The surface this antibody Fv covers on its target, an AsnC family transcriptional regulator from Halobacteria, takes in a helix, the acidic loop and strand that follow it, and parts of a neighbouring strand and loops. Nothing here is measured: all structures and outcomes are computed predictions.

Target sequence: MENTDLESINGKSHDPNTPEAVLENYLDEHDYEIFRALNANGRISDTELAERVGLSRTAVRRRREKLQEGDVLEILAVIVLQEADLADAQILVSFDQHVSSDVRKQFITKLIDEGLVYNTSSCLGEYDLMFSAWHTDLNSLKEYVWDLFDGEEIVNNYTIIPLLKTWKAWDKELDRP

Starting design: VH: QVQLQESGPGLVKPSETLSLTCTVSGFSVSSNNLHWVRQAPGKGLEWLGVILQGGETGYNTPFTSRLTISVDTSKNQFSLKLSSVTAADTAVYYCAREKIQALEHWGQGTLVTVSS VL: EIVLTQSPDFQSVTPKEKVTITCRASQSSYMAIHWYQQKPDQSPKLLIKHTKYVHSGIPSRFSGSGSGTDFTLTINSLEAEDAATYYCQQGEELPHTFGQGTKLEIK

Modelled complex:
């Protein structure tokens, strides 16, 4: 009966739905462990990181710097919007179908330059673009979005989706249901 | 450039189905939210319903059992069917294109009279 | 259903004077109102979107304001061509609704 538990060991080591498995062709074992340690604590010292990974301090620093210089790994400070009672929303946008590539690029650049917009992505399907924005409260956020669209011929329609509760952002648990 | 044009019979008998078509140019029916609005003679505007990009519909409450809005992508048209009409359904019928949640483009309107 | 009530139903005004039309929503708040102008035997024409944003090609004498349940269309210096019926509309909640209309007439 206990001998059949070899499947659970092998299943865990070969599970395709883990960060390890997904990243195996992009990060070697040491770089993966460096990533995991920094993901848990972005302020971890190279001394502590070296002890965890089993490398010299110099080797760990070199690997960490290479990942960061290559834009594979970014360390950022992020405000937890719901803990500050700030409004957070996703905005789905459909474009007018006669829009040139240049007009589209200009609008996307406008959104990139906005400090209150923290995501902007092209989409497949009914909508052409999704962006994420934050503001003081939902009314201010709605008005900000209307102001962004004023005079923008590219915008055909949109849907704003306010976010009420966030349980996880990236690998960070913010709350449990 | 952007144009909408209503078409259909101007006279419909009571209890029959009113059927109108909106032919559009300058945009695709499949990528837009499209509305029907009517106006009885001497009266205000009455919103009838919408068909959203993606095909979902929304109808004004009095019409939920009688109204169907549909799209024909191949002809770049959308249509209204209103069943079991009475004299109260006599109105000018407008099709309209929504842009940024406002009804920016309107057809000319077509008068439909419900009479024996 | 959100009922929009306009005031006044009818107004006769002198050219070059300021005109104010109000629209009151039956329910609160954070709703945007759109304003339309309709001249006799014509289709409605969008004037103001999202309460305060003047539509392209609309004369600068038209403006909109409001919040919560109370919204206003203002014509700062009325011209003869502004004789029309004006409608407010909300399109945020189903069913979409129009106000009953305000008819402006020039003295």
């Amino acid at each position: 009966m206990e001998n059949t538990d070899l499947e659970s060991i092998n299943g865990k080591s070969h599970d395709p739905n883990t960060p390890e498995a997904v990243l195996e062709n992009y990060l070697d074992e040491h770089d993966y462990e460096i990533f995991r340690a920094l993901n848990a604590n972005g302020r971890i010292s190279d001394t502590e990181l070296a002890e965890r990974v089993g490398l010299s301090r110099t080797a760990v620093r070199r690997r960490r710097e290479k990942l960061q210089e290559g834009d594979v790994l970014e360390i950022l400070a992020v405000i937890v919007l719901q803990e500050a009672d700030l409004a957070d929303a996703q905005i789905l946008v459909s474009f007018d179908q006669h829009v040139s590539s240049d007009v589209r690029k200009q609008f996307i650049t406008k959104l990139i330059d906005e400090g209150l917009v923290y995501n902007t992505s092209s989409c497949l399907g009914e909508y052409d673009l999704m962006f994420s924005a934050w503001h003081t409260d939902l009314n201010s956020l709605k008005e900000y979005v209307w102001d962004l669209f004023d005079g923008e011929e590219i915008v055909n329609n949109y849907t704003i989706i306010p976010l009420l509760k966030t349980w996880k952002a990236w690998d960070k648990e913010l709350d449990r249901p | 450039q952007v144009q909408l044009q209503e078409s259909g019979p101007g006279l419909v008998k009571p209890s029959e189905t009113l059927s109108l078509t909106c032919t559009v140019s300058g945009f695709s029916v499949s990528s837009n939210n499209l509305h029907w609005v009517r106006q009885a003679p001497g009266k205000g505007l009455e919103w009838l319903g919408v068909i959203l990009q993606g095909g979902e519909t929304g109808y004004n409450t009095p019409f939920t059992s009688r109204l169907t809005i549909s799209v024909d992508t191949s002809k770049n048209q959308f249509s209204l069917k209103l069943s079991s009409v009475t004299a109260a359904d006599t109105a000018v019928y407008y099709c309209a294109r929504e842009k940024i949640q406002a009804l920016e483009h309107w057809g000319q309107g077509t008068l439909v009279t419900v009479s024996s | 259903e959100i009922v929009l009530t306009q005031s006044p139903d009818f107004q006769s005004v002198t050219p070059k004077e300021k005109v104010t039309i109000t629209c009151r929503a039956s329910q609160s708040s954070y709703m945007a109102i759109h304003w339309y102008q309709q001249k006799p035997d014509q289709s409605p024409k969008l004037l103001i979107k999202h309460t305060k944003y003047v539509h392209s090609g609309i004369p600068s004498r038209f403006s909109g304001s409001g919040s919560g349940t109370d919204f206003t269309l203002t014509i700062n210096s009325l011209e003869a061509e502004d004789a029309a019926t004006y409608y407010c509309q909300q399109g945020e909640e189903l069913p979409h609704t129009f106000g009953q209309g305000t008819k402006l007439e020039i003295k």

Binder residues are marked VH or VL, and all others belong to the target. Numbering runs sequentially along each chain, without an antibody numbering scheme. Each trial is built on and compared with the running best, initially the starting design.

Is VH Q53Y/K99H, in CDR-H2 and CDR-H3, favourable or unfavourable for binding?

Result: Strongly unfavourable, by prediction. In the starting design, VH Q53 hydrogen-bonds to S94 and the E126 backbone, while VH K99 forms a salt bridge with D96 and bonds to the backbone of E153 and V155. The variant cannot be placed reliably on the target, so its contacts are unknown, and neither change can be blamed alone.

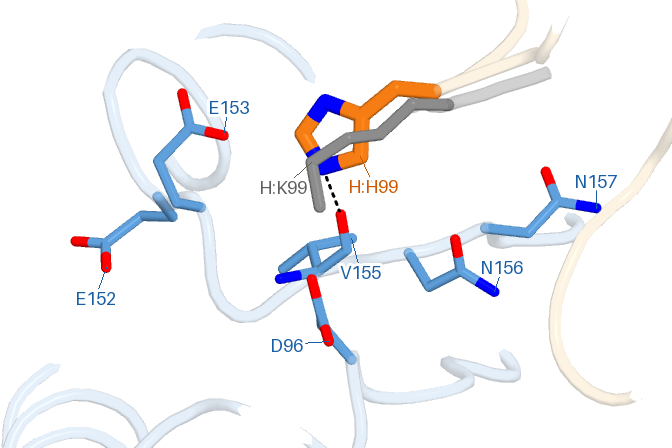
VH K99H is shown with the old side chain in gray, the new one in orange, and target residues including D96, E153 and V155 in blue. Each close-up shows one of several predicted models, with close polar atoms joined by dashes; a bond that most other predictions lack is treated as absent in the text.

Would VL Y53R, in CDR-L2, improve, impair or maintain predicted binding?

Result: It is expected to impair binding severely. The tyrosine rests against W146, D147 and D150, around the end of the target helix. No dependable pose emerges with arginine, so contacts cannot explain the drop.

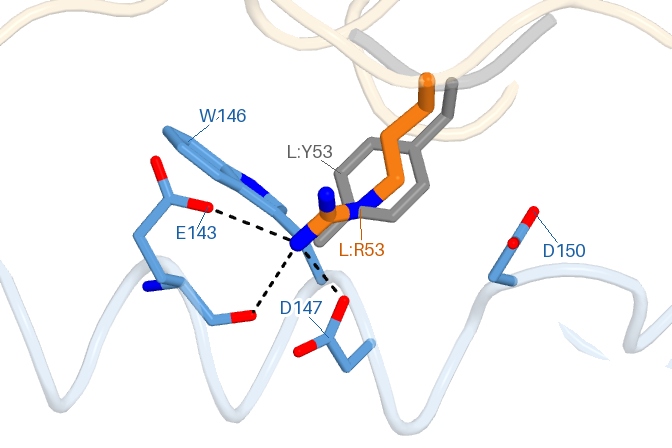
VL Y53R is shown with target E143, W146, D147 and D150.

Is the CDR-H3 variant VH E98Q/E104Q expected to keep, gain or lose binding?

Result: It is predicted to gain binding, and becomes the running best. VH E98 lies against N157 and bonds to it through its own backbone, whereas glutamine uses its side chain. VH position 104 has no lasting contact either way. VL H50 gains packing with Y158, while VH I100 loses F149 and VH Q101 loses its bond to the Y158 side chain. Shedding negative charge near an acidic surface may help, but the trial does not separate the changes.

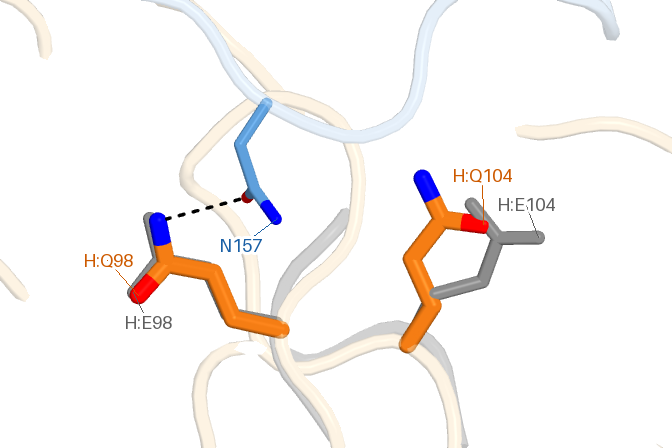
VH E98Q/E104Q is shown with target N157.

Does VL E92D, in CDR-L3, disrupt association with the target?

Result: No, predicted association is about the same, and the running best stands. Glutamate forms a salt bridge with K142 on the helix, while the shorter aspartate makes no consistent contact. That bridge therefore seems to contribute little.

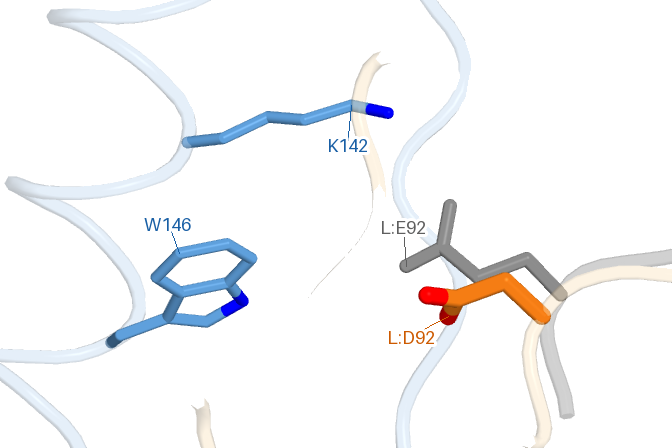
VL E92D is shown with target K142 and W146.

Is VH R97L, at the base of CDR-H3, favourable or unfavourable?

Result: Unfavourable for predicted binding. Arginine pairs with D96 in a target loop, and leucine finds no stable contact. New packing between VH F27 and target H98 apparently does not make up for the lost charge pair.

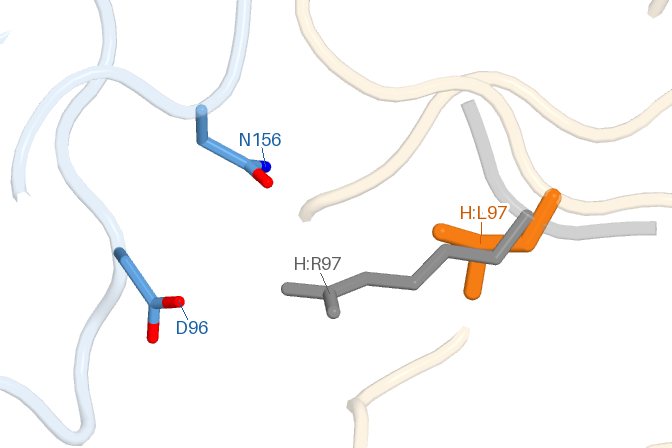
VH R97L is shown with target D96 and N156.

Would VH K99N, in CDR-H3, improve, impair or maintain modelled binding?

Result: It is predicted to impair binding. Asparagine keeps the hydrogen bond to the V155 backbone but gives up lysine's contacts with D96, E153 and N156. VH Q101 also loses its bond to the Y158 backbone. A short, neutral side chain probably lacks the reach and charge this acidic patch favours.

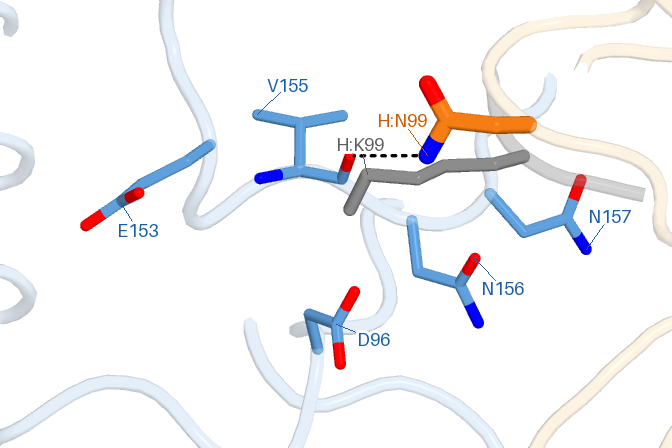
VH K99N is shown with target D96, E153, V155 and N156.

Should we expect VH I100Q, in CDR-H3, to keep, gain or lose binding?

Result: A gain is predicted, and the change is carried forward. Like isoleucine, glutamine lies against V155 and Y158 and pairs backbone to backbone with N156. It also touches F149 and hydrogen-bonds to the backbone of F149, E152 and V155. Satisfying these polar groups plausibly outweighs the bonds lost from VH K99 to V155, VH Q101 to Y158 and VL Y53 to D147.

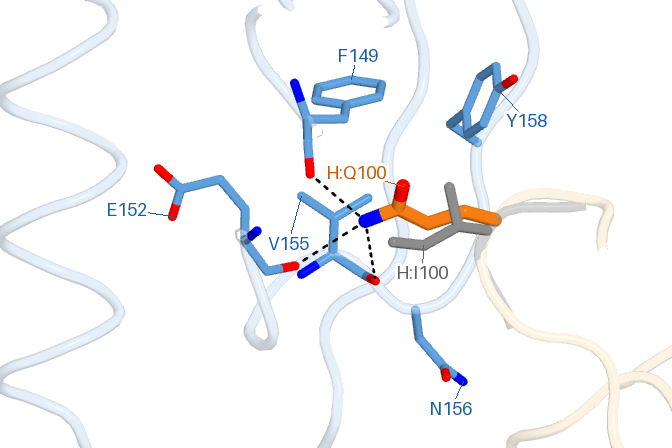
VH I100Q is shown with target F149, E152, V155, N156 and Y158.

Does VH Q53K/Q100W, in CDR-H2 and CDR-H3, disrupt association?

Result: Yes, modelled association is much weaker. VH K53 keeps the bond to the E126 backbone but loses S94. Tryptophan sits against F149, D150 and V155 and retains the N156 backbone pairing, but lacks glutamine's side-chain bonds. The bonds lost in the previous trial return, while VH R97 lets go of N156 and VL E92 of K142. Removing either amide could account for the decline.

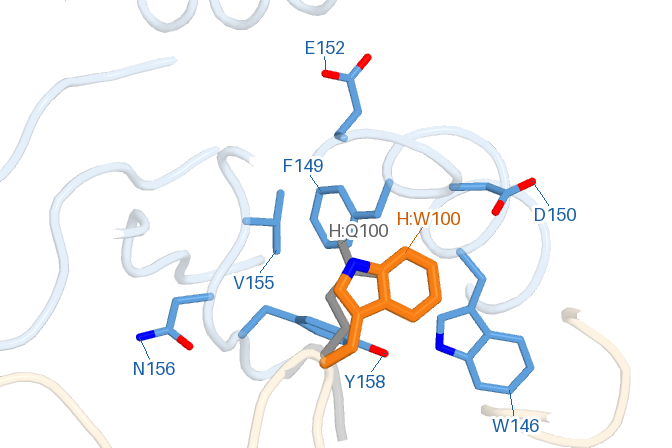
VH Q100W is shown with target residues including F149, D150, E152 and V155.

Is VL H50I, in CDR-L2, favourable or unfavourable for binding?

Result: It is computed to be unfavourable. Histidine touches both W146 and Y158 and hydrogen-bonds to the latter, whereas isoleucine keeps only W146. The VL E92 salt bridge also goes, but since that seemed dispensable earlier, losing the polar ring's hold on Y158 is the likelier cause.

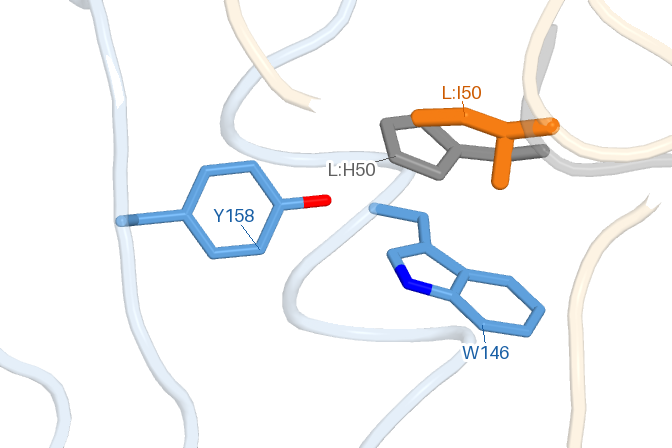
VL H50I is shown with target W146 and Y158.

Would VL Y53R, now alongside VH E98Q/I100Q/E104Q, improve, impair or maintain computed binding?

Result: It is predicted to improve binding, and joins the running best. Arginine preserves tyrosine's packing with W146 and D150, adding salt bridges to E143 and D147 and a bond to the E143 backbone. VH Q53 also gains a bond to N157. A long, positive side chain seems to suit this acidic helix face. Yet the same change fares far worse in the starting design, so its value appears to depend on the VH changes, in a way the contacts do not explain.

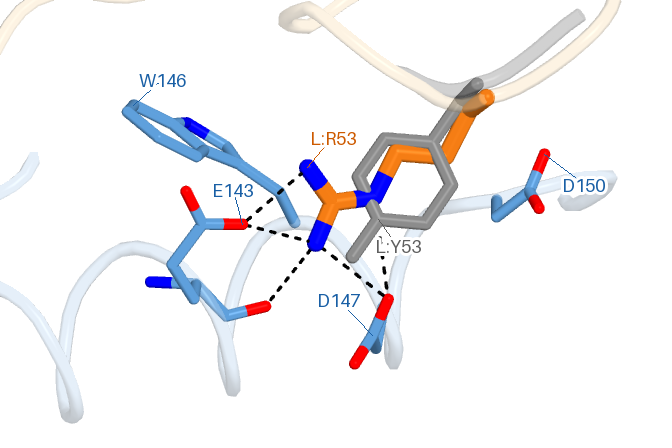
VL Y53R is shown with target E143, W146, D147 and D150.

Is VH S31K/Q98E, in CDR-H1 and CDR-H3, expected to keep, gain or lose binding?

Result: It is expected to keep about the same binding, and is not carried forward. VH K31, like serine, touches target Q97 and bonds to N156 through its backbone. VH E98 loses the bond to N157 and only grazes the strand. Nearby contacts shift, including a new bond from the VH S28 backbone to Q97. Both changes may be neutral, or their effects may cancel.

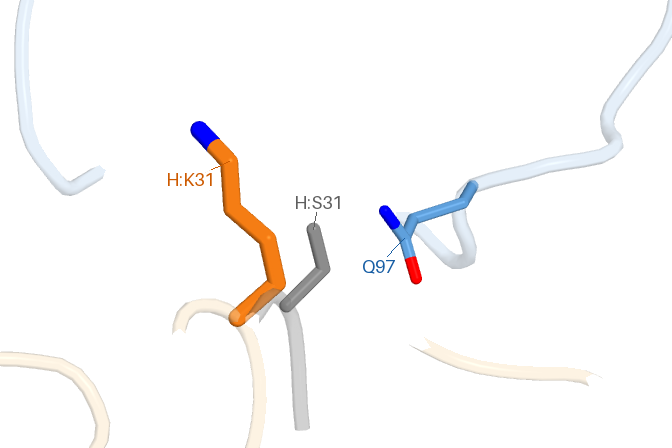
VH S31K is shown with target Q97.

Does VH K99Y, in CDR-H3, disrupt association?

Result: Yes, association is predicted to weaken. Tyrosine still lies against E153 and N156 and bonds to the E152 backbone, but lysine's D96 salt bridge and hydrogen bonds are gone. VH Q100 gains bonds to the target backbone, while VH Q53 and VH R97 lose theirs to N157 and N156, respectively. As with asparagine, the missing positive charge is a probable cause.

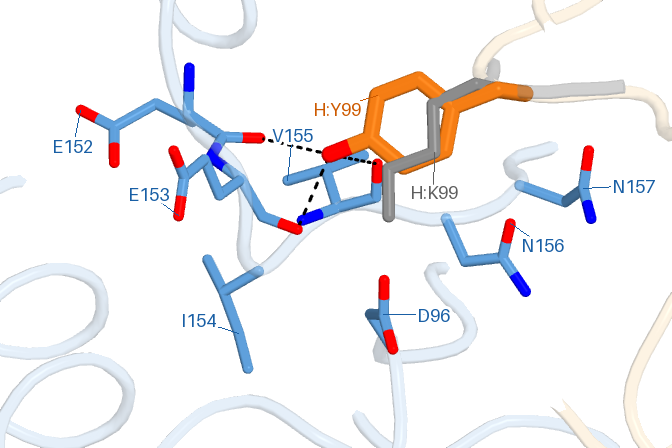
VH K99Y is shown with target residues including D96, E152, E153 and N156.

Is VH K99G/VL K49S, in CDR-H3 and the VL framework, favourable or unfavourable?

Result: The prediction is strongly unfavourable. Glycine removes the side chain that reaches D96, E153 and N156, and may loosen the loop. VL K49 only brushes D150, though replacing it removes another positive charge. The variant has no trustworthy pose, and the share of each change is unknown.

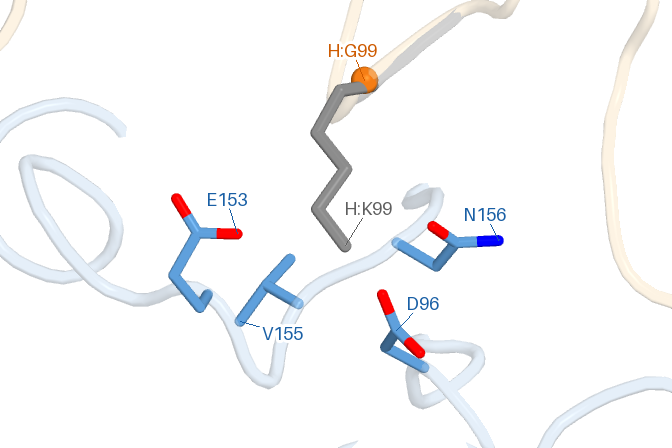
VH K99G is laid onto the earlier design's pose, with target D96, E153, V155 and N156.

Would VH K99R, in CDR-H3, improve, impair or maintain predicted binding?

Result: It is expected to maintain binding, so lysine stays. Arginine reproduces the D96 salt bridge and the bonds to N156 and the E153 backbone. VH Q53 and VH R97 lose the same bonds as with tyrosine, which suggests that a long, positive side chain is what matters here.

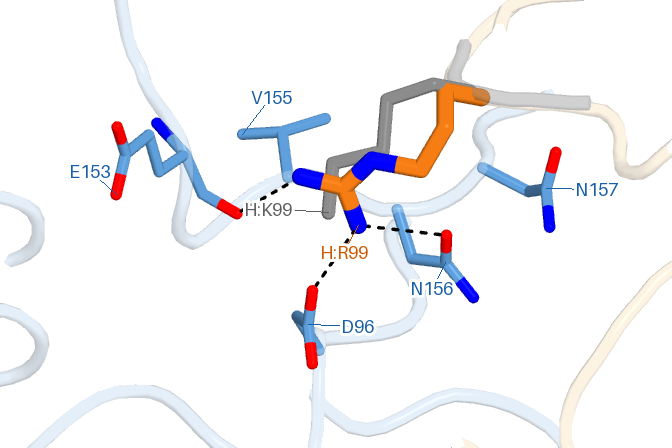
VH K99R is shown with target D96, E153, V155, N156 and N157.

Which design ranks highest overall?

It is the one carrying VH E98Q/I100Q/E104Q and VL Y53R, which has a confidently modelled interface and is predicted to bind far better than the start.

Final design: VH: QVQLQESGPGLVKPSETLSLTCTVSGFSVSSNNLHWVRQAPGKGLEWLGVILQGGETGYNTPFTSRLTISVDTSKNQFSLKLSSVTAADTAVYYCARQKQQALQHWGQGTLVTVSS VL: EIVLTQSPDFQSVTPKEKVTITCRASQSSYMAIHWYQQKPDQSPKLLIKHTKRVHSGIPSRFSGSGSGTDFTLTINSLEAEDAATYYCQQGEELPHTFGQGTKLEIK

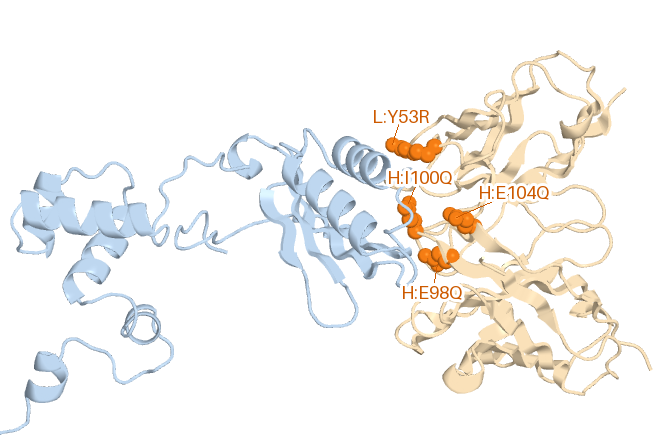
The whole final complex is shown with the target in pale blue, the binder in pale orange, and side chains that differ from the start as orange spheres.

What does this target want from a binder?

The predictions favour long, positive side chains facing its acidic patches: arginine at VH 97 and lysine or arginine at VH 99, both paired with D96. Arginine at VL 53 suits E143 and D147 once the three VH glutamines are present. The predictions also favour glutamine at VH 100, which combines packing with hydrogen bonding to the target backbone, and histidine at VL 50, against W146 and Y158. Glutamines at VH 98 and VH 104 help as a pair, though neither is shown to be necessary, and the VL E92 salt bridge looks optional.

The changes to avoid are uncharged replacements at VH 97 or VH 99, an aliphatic side chain such as isoleucine at VL 50, and lysine at VH 53 combined with tryptophan at VH 100.